Editing a minibinder against the chaperone NapD

The target was the chaperone NapD from Rhodocyclales.

Target sequence: MEEVHEEIHIAGILVQVRPEHAATVSRQVAAMPNAEVCAQGEGGKLVVVCESEGADAMLALLAAIRELPGVANVALVYQHAESRSAMEEEISDEADSTRVL

Starting minibinder sequence: SRHLRMELVKVRNKNGDIIAIAFAVRKKGEKTIKASLIEEDGSISPLREFKDLESLKKYIKEKYGKNVKLEVDYPYRRR

Predicted complex (target, then binder):
């Protein structure tokens, strides 16, 4: 079994929702395992933080949010990626370091 | 870097309406903050660097006026 190094992606996004759908969309986003609704502004604005393993999963998550009924726009506010194994680069390795690459 | 703290600064007018939100990120243990402003019309500013949270707050008050009220929330913790 080999340890897999992947990037963890973190994004802050603005989700613009028709105001009458804002409560429903907020609940739908909050039910997603990798998304958190962090703020609700006026006029149907939701600030959401998303986390994923790899860029493709992030794109899929953002697309799923954009497809929710009532969502007019999804805009990127902040994006960050970091190595999942940054803390695990120490020589002590619970995943066993017998394999390389 | 691996430990981020995320902070939101909600900017409220006299009526209590949120007219802007600053999305702020910093590395844990550091005071330097990178922040973007989400305006009432939905526009998003380029990311700017600030020395600390107080510097960000001062910038916000210069931009929106001294009478705005600022509320800092910590909505997300990464483990």
């Amino acid at each position: 079994m080999e340890e897999v190094h992947e990037e963890i992606h973190i994004a802050g996004i603005l989700v613009q929702v028709r105001p009458e759908h804002a409560a429903t969309v907020s609940r739908q986003v909050a039910a997603m395992p990798n998304a958190e609704v962090c703020a609700q502004g006026e006029g149907g604005k939701l600030v959401v933080v998303c986390e994923s393993e790899g860029a493709d999963a992030m794109l899929a998550l953002l697309a799923a949010i954009r497809e929710l009924p009532g969502v007019a726009n999804v805009a990127l506010v902040y994006q960050h990626a970091e190595s999942r194994s940054a803390m695990e680069e120490e020589i002590s390795d619970e995943a066993d370091s017998t394999r390389v690459l | 870097s691996r430990h981020l703290r995320m902070e939101l600064v909600k900017v409220r007018n006299k009526n209590g309406d949120i007219i802007a939100i600053a999305f702020a990120v910093r590395k844990k243990g550091e005071k330097t903050i990178k922040a973007s402003l989400i305006e009432e019309d939905g526009s998003i500013s380029p990311l700017r660097e600030f020395k600390d949270l107080e510097s960000l707050k001062k910038y916000i008050k210069e931009k929106y006026g001294k009478n705005v009220k600022l509320e800092v929330d910590y909505p997300y913790r990464r483990r």

All structures and binding effects described here were computed, not measured, and would need experimental confirmation.

The first step changed the binder's L to D at position 4 and E to K at position 40. L4, in the first strand, lay against target H80, while E40, in a loop, made a backbone hydrogen bond to target K45. Of the two designs, the starting one was predicted to be the far better binder, and it remained the running best. The variant could not be placed reliably on the target. Putting a charge at a nonpolar contact, or a lysine beside the target's lysine, could each have been responsible.

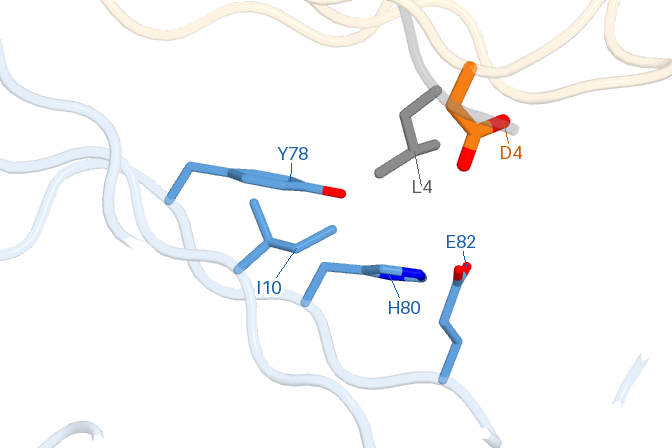
L to D at position 4, overlaid on the earlier pose, with the old side chain gray, the new one orange, and target I10, Y78, H80 and E82 blue. The close-ups each come from a single predicted structure, whose polar contacts are dashed; a bond that most other predictions lack is treated as absent in the text.

The second step changed K to R at position 10 and D to N at position 17. Binder K10, in the first strand, touched target A39, and loop residue D17 met the like-charged target E42. Against the running best, the variant's predicted binding was judged far worse. No dependable bound structure emerged, leaving the cost of these conservative edits unexplained.

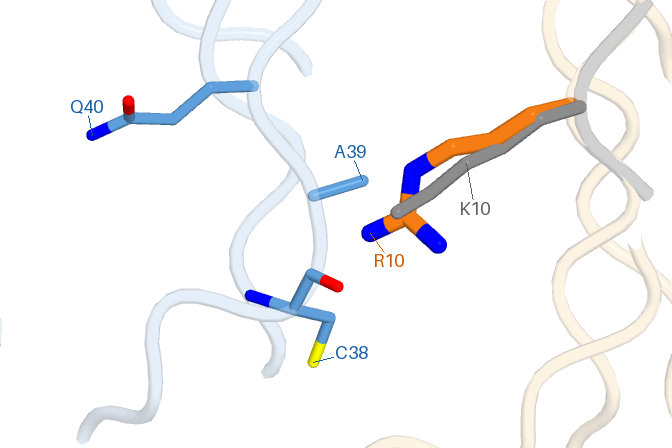
K to R at position 10, overlaid on the earlier pose near target C38, A39 and Q40.

The third step changed R to W at position 2 and I to Y at position 21. Binder R2, in a loop, touched target M87, and I21, in the second strand, touched target V47. In silico, the pair lowered affinity sharply. W2 found no stable partner, Y21 only grazed target G41 and E42, and the binder shifted, perhaps because tyrosine was too large for isoleucine's place.

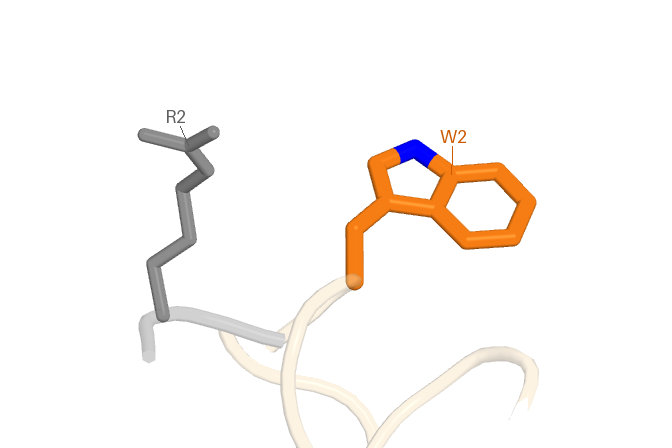
R to W at position 2, overlaid on the new pose, with no target residue near enough to draw.

The fourth step changed F to Y at position 23 and E to T at position 40. Binder F23, in the second strand, nestled among target G12, V47, V49, V77 and Y78, while E40 had its backbone bond to target K45. The running best was by far the better predicted binder. The variant had no convincing placement, plausibly because a hydroxyl was costly to bury in that nonpolar patch, though the threonine may have contributed.

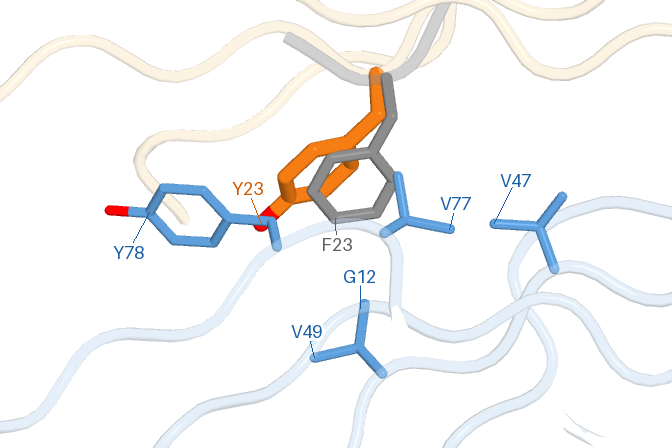
F to Y at position 23, overlaid on the earlier pose among target G12, V47, V49, V77 and Y78.

The fifth step changed two loop residues, I to L at position 18 and G to Y at position 42. Binder I18 touched target G41 and made a backbone hydrogen bond to target E42, while binder G42 skimmed target L14, Q16 and K45. Modelled binding was judged far worse than for the running best. Y42 reached target L14 and K45, but L18 only brushed target A39, and the binder moved, losing its backbone bond to target K45. The added ring may have displaced it.

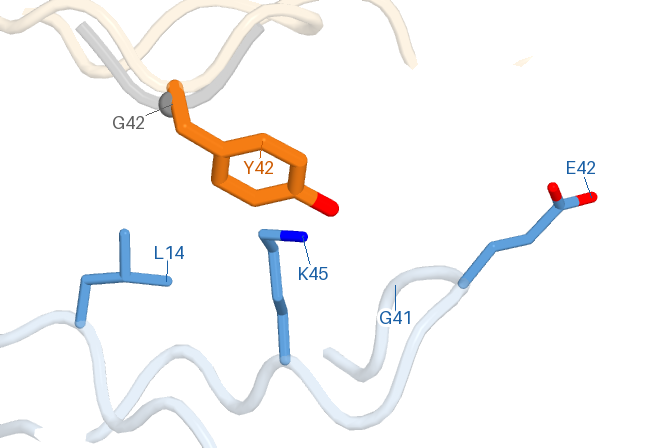
G to Y at position 42, overlaid on the new pose beside target L14, G41, E42 and K45.

The sixth step changed G to A at position 42 and P to V at position 75. Binder G42 made only glancing contacts, and P75, in the fifth strand, rested on target C38. The pair was predicted to raise affinity, and the variant became the running best. A42 met target Q16, and V75 covered target C38 and V49, the latter released by binder Y76. Binder H3 also gained a hydrogen bond to target E82. Small nonpolar additions probably improved the fit, though neither edit was tested alone.

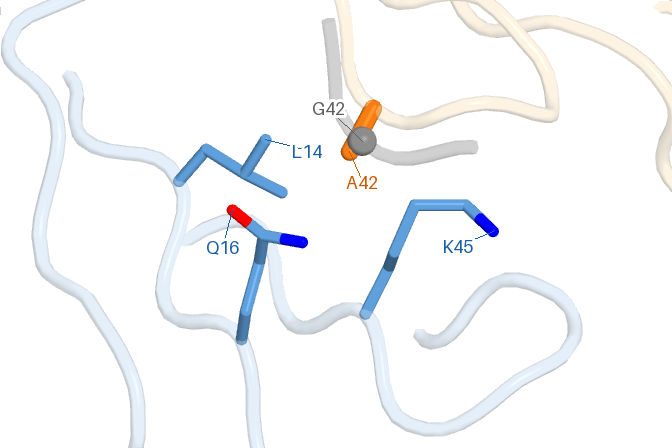
G to A at position 42, with target L14, Q16 and K45.

The seventh step changed K to R at both position 28, in a loop, and position 34, in the third strand. Neither lysine had a lasting target contact. Of the two designs, the running best was expected to bind far better. R28 touched target A86 and formed a salt bridge with target E89, and R34 met target Y78. However, the binder shifted and its L4 left target Y78 and H80, suggesting that the new contacts came at the expense of a better arrangement.

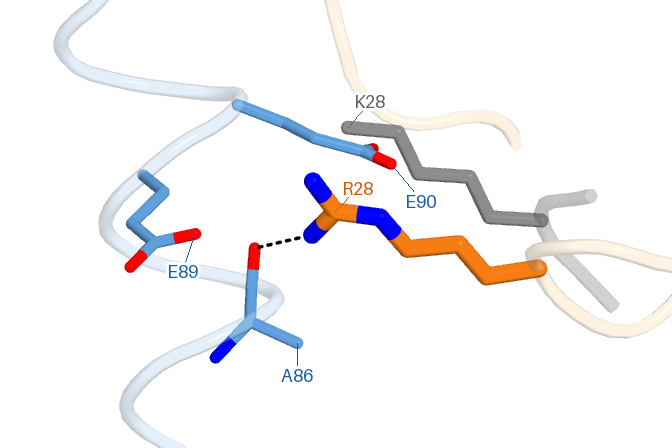
K to R at position 28, overlaid on the new pose near target A86, E89 and E90.

The eighth step changed M to F at position 6 and R to M at position 77. Binder M6, in the first strand, touched target I10 and V49, while loop residue R77 grazed target E36 and E51. Computed binding was judged far worse than for the running best. F6 spread across target I10, A11, G12, V49 and Y78, and M77 met target A35, V49 and E51. Yet the binder moved and lost hydrogen bonds to target E82, possibly to accommodate the rigid ring.

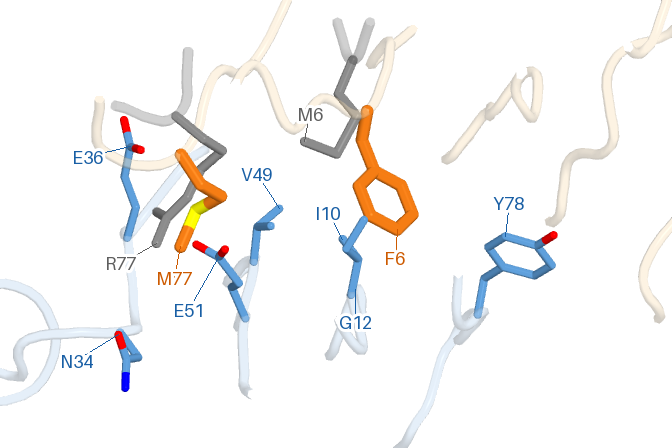
R to M at position 77 and M to F at position 6, with target I10, G12, E36, V49, E51 and Y78.

The ninth step changed M to I at position 6 and D to K at position 17. Binder M6 lay on target I10 and V49, and D17 against target E42. In silico, affinity rose, and both edits were carried forward. I6 kept only target V49, K17 still touched target E42, and binder H3 lost target E82. Since contacts thinned, replacing charge repulsion with attraction was a plausible reason, although no salt bridge appeared and the isoleucine may have helped. Asparagine had also removed that negative charge in the second step, where its companion edit could have masked a benefit.

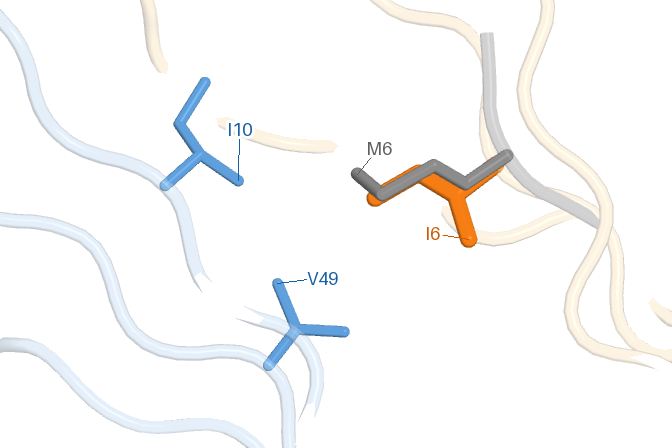
M to I at position 6, with target I10 and V49.

The tenth step changed L to I at position 8 and V to F at position 25. Binder L8, in the first strand, touched target C38, A39 and V47, and V25, in the second, touched target Y78. The better predicted binder was the running best. I8 retained only target C38, while F25 added no partner. Branching nearer the backbone may have cost position 8 its reach.

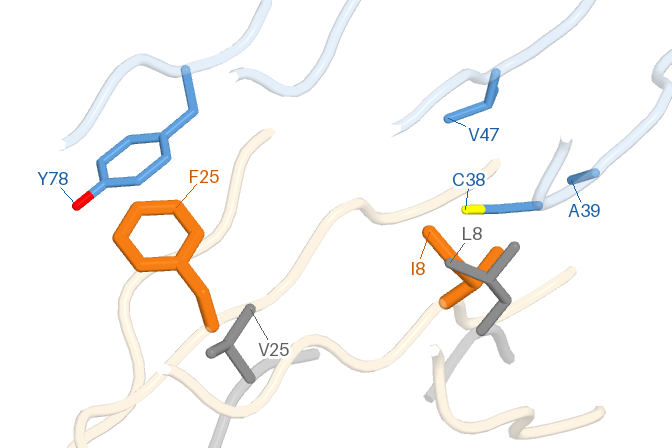
L to I at position 8 and V to F at position 25, with target C38, A39, V47 and Y78.

The eleventh step changed I to M at position 18 and R to E at position 79. Binder I18 had its backbone bond to target E42, and the terminal R79 brushed target E51. Predicted binding was judged about equivalent, so the running best stayed. M18 kept the bond, which needed no particular side-chain group. E79 had no stable partner, but there was probably little to lose there.

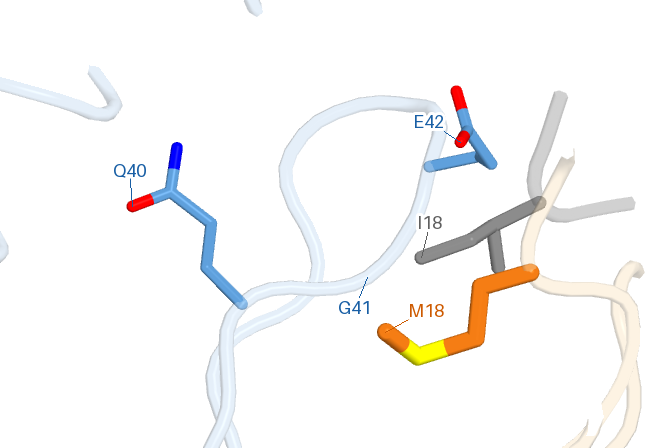
I to M at position 18, with target Q40, G41 and E42.

The twelfth step changed E to V at position 30 and R to Q at position 77. Binder E30, in a loop, had no regular partner, while R77 now touched target V49 and formed a salt bridge with target E51. In silico, affinity was essentially unaltered, and neither edit was kept. Neither new residue held on to the target, suggesting that the salt bridge contributed little, as is common when water competes for the charges.

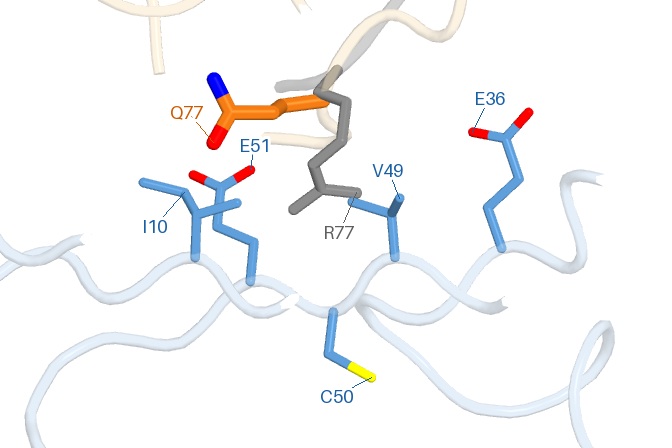
R to Q at position 77, with target I10, E36, V49, C50 and E51.

The thirteenth step changed S to F at position 1 and E to D at position 39. The binder's terminal S1 had no persistent contact, and E39, in the third strand, grazed target K45. Of the two, the running best was modelled as the better binder. F1 reached target I10 and E51, and D39 still grazed target K45. However, binder I38 lost target V47 and binder R77 lost target V49, so gains at the edge may have cost central packing.

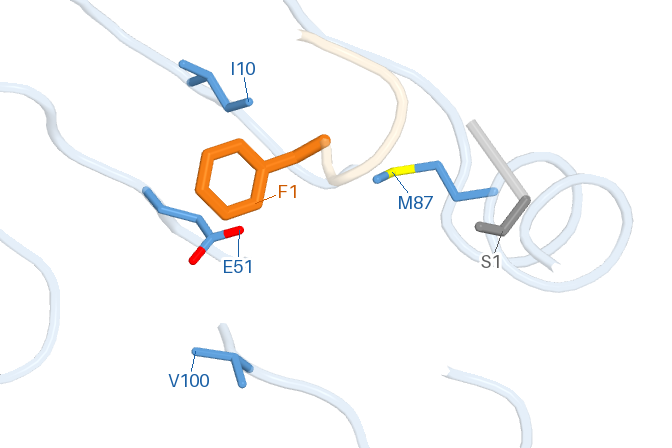
S to F at position 1, overlaid on the new pose near target I10, E51, M87 and V100.

The fourteenth step changed A to W at position 42 and I to M at position 44. In this binder loop, A42 touched target Q16, and I44 touched target L14 and V77. Against the running best, predicted binding was judged far worse. W42 met target L14 and K45, M44 kept only target V77, and the binder shifted. As with tyrosine earlier, a large ring at position 42 was a likely cause, though neither was tried alone.

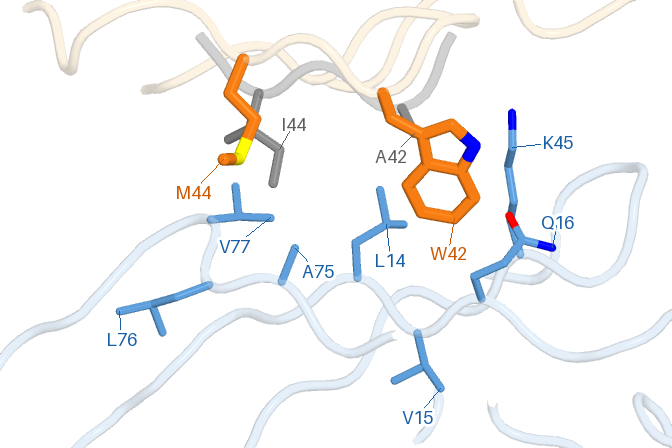
A to W at position 42 and I to M at position 44, with target L14, Q16, K45 and V77.

The fifteenth step changed I to E at position 21 and K to R at position 34. Binder I21 now lightly touched target A39, G41 and V47, while K34 had no settled contact. Computed affinity fell steeply. E21 skimmed target A39 and V47, and R34 skimmed target D93. Binder L8 lost target A39 and V47, and the backbone bond to target E42 broke. A charge beside nonpolar residues may have been disruptive, although R34 had also featured in an earlier large loss.

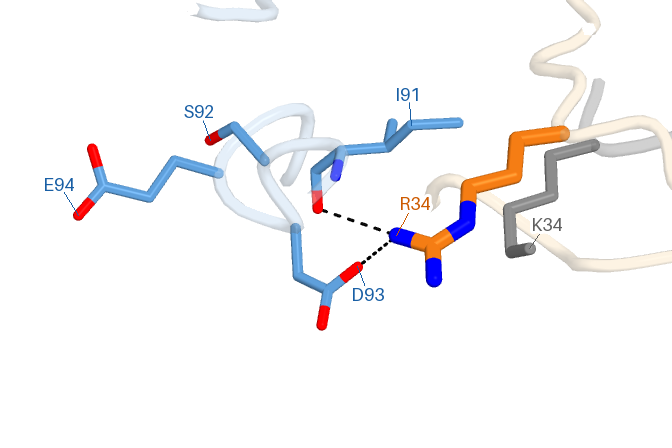
K to R at position 34, with target I91, S92, D93 and E94.

The sixteenth step changed E to M at position 30 and K to E at position 34, neither of which steadily touched the target. Neither design was predicted to bind appreciably better, and the running best stayed. M30 remained free and E34 only brushed target Y78, so both probably lay too far out to matter.

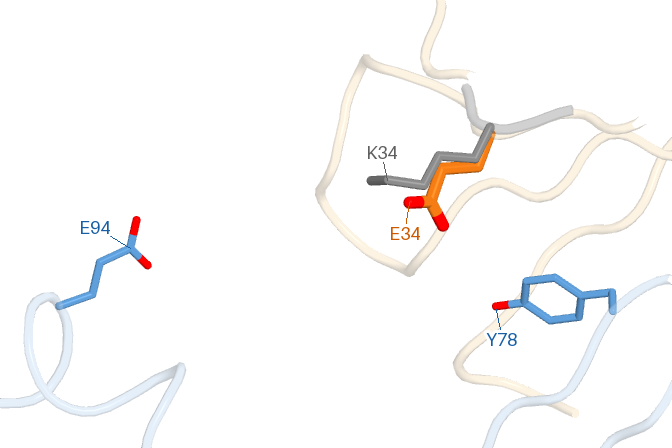
K to E at position 34, with target Y78 and E94.

The seventeenth step changed L to M at position 4 and L to Y at position 47. Binder L4 touched target I10 and H80, and loop residue L47 touched target Y78. Modelled binding was judged worse than for the running best. Y47 kept its partner and added a hydrogen bond to the backbone of target V77, while M4 moved to target Y78. The new bond apparently did not repay the lost leucine contacts.

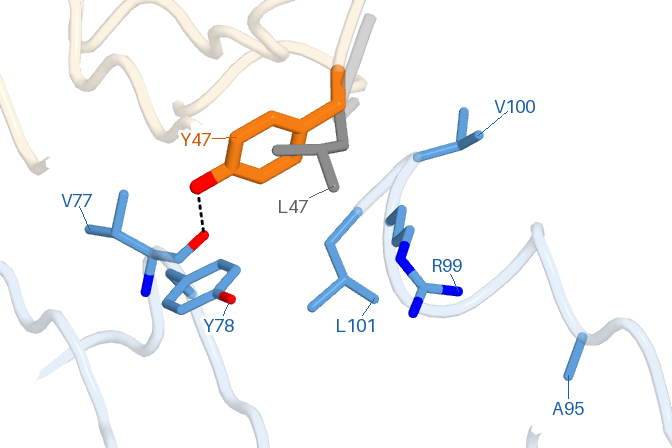
L to Y at position 47, with target V77, Y78 and A95 among the residues drawn.

The overall best design came from the ninth step and was predicted to bind better than the start. It carried M to I at position 6, D to K at position 17, G to A at position 42 and P to V at position 75.

Final sequence: SRHLRIELVKVRNKNGKIIAIAFAVRKKGEKTIKASLIEEDASISPLREFKDLESLKKYIKEKYGKNVKLEVDYVYRRR

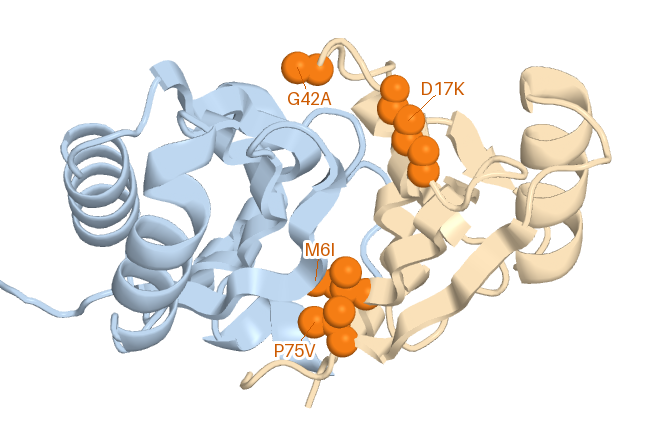
The final complex, with the target pale blue, the binder pale orange and side chains that differ from the start as orange spheres.

The predictions favored a closely fitted nonpolar face against NapD's strands. Binder F23 sat among target G12, V47, V49, V77 and Y78, surrounded by aliphatic side chains. Binder I38 and I44 covered target L14 and V77, binder V25 and L47 met target Y78, and binder L4, I6, L8 and V75 together covered target I10, H80, V49, C38, A39 and V47. Binder positions 18 and 40 supplied backbone hydrogen bonds to target E42 and K45. The favored design also had a small alanine at position 42 and a positive residue at position 17, facing target E42, whereas the salt bridge from position 77 appeared dispensable.

Because all edits came in pairs, lessons about single positions remained inferences. The predictions disfavored variants with large rings at binder positions 6, 21 or 42, acidic residues at positions 4 or 21, or a hydroxyl at position 23. They favored modest edits that preserved the binder's placement over extra contacts that came with moving it.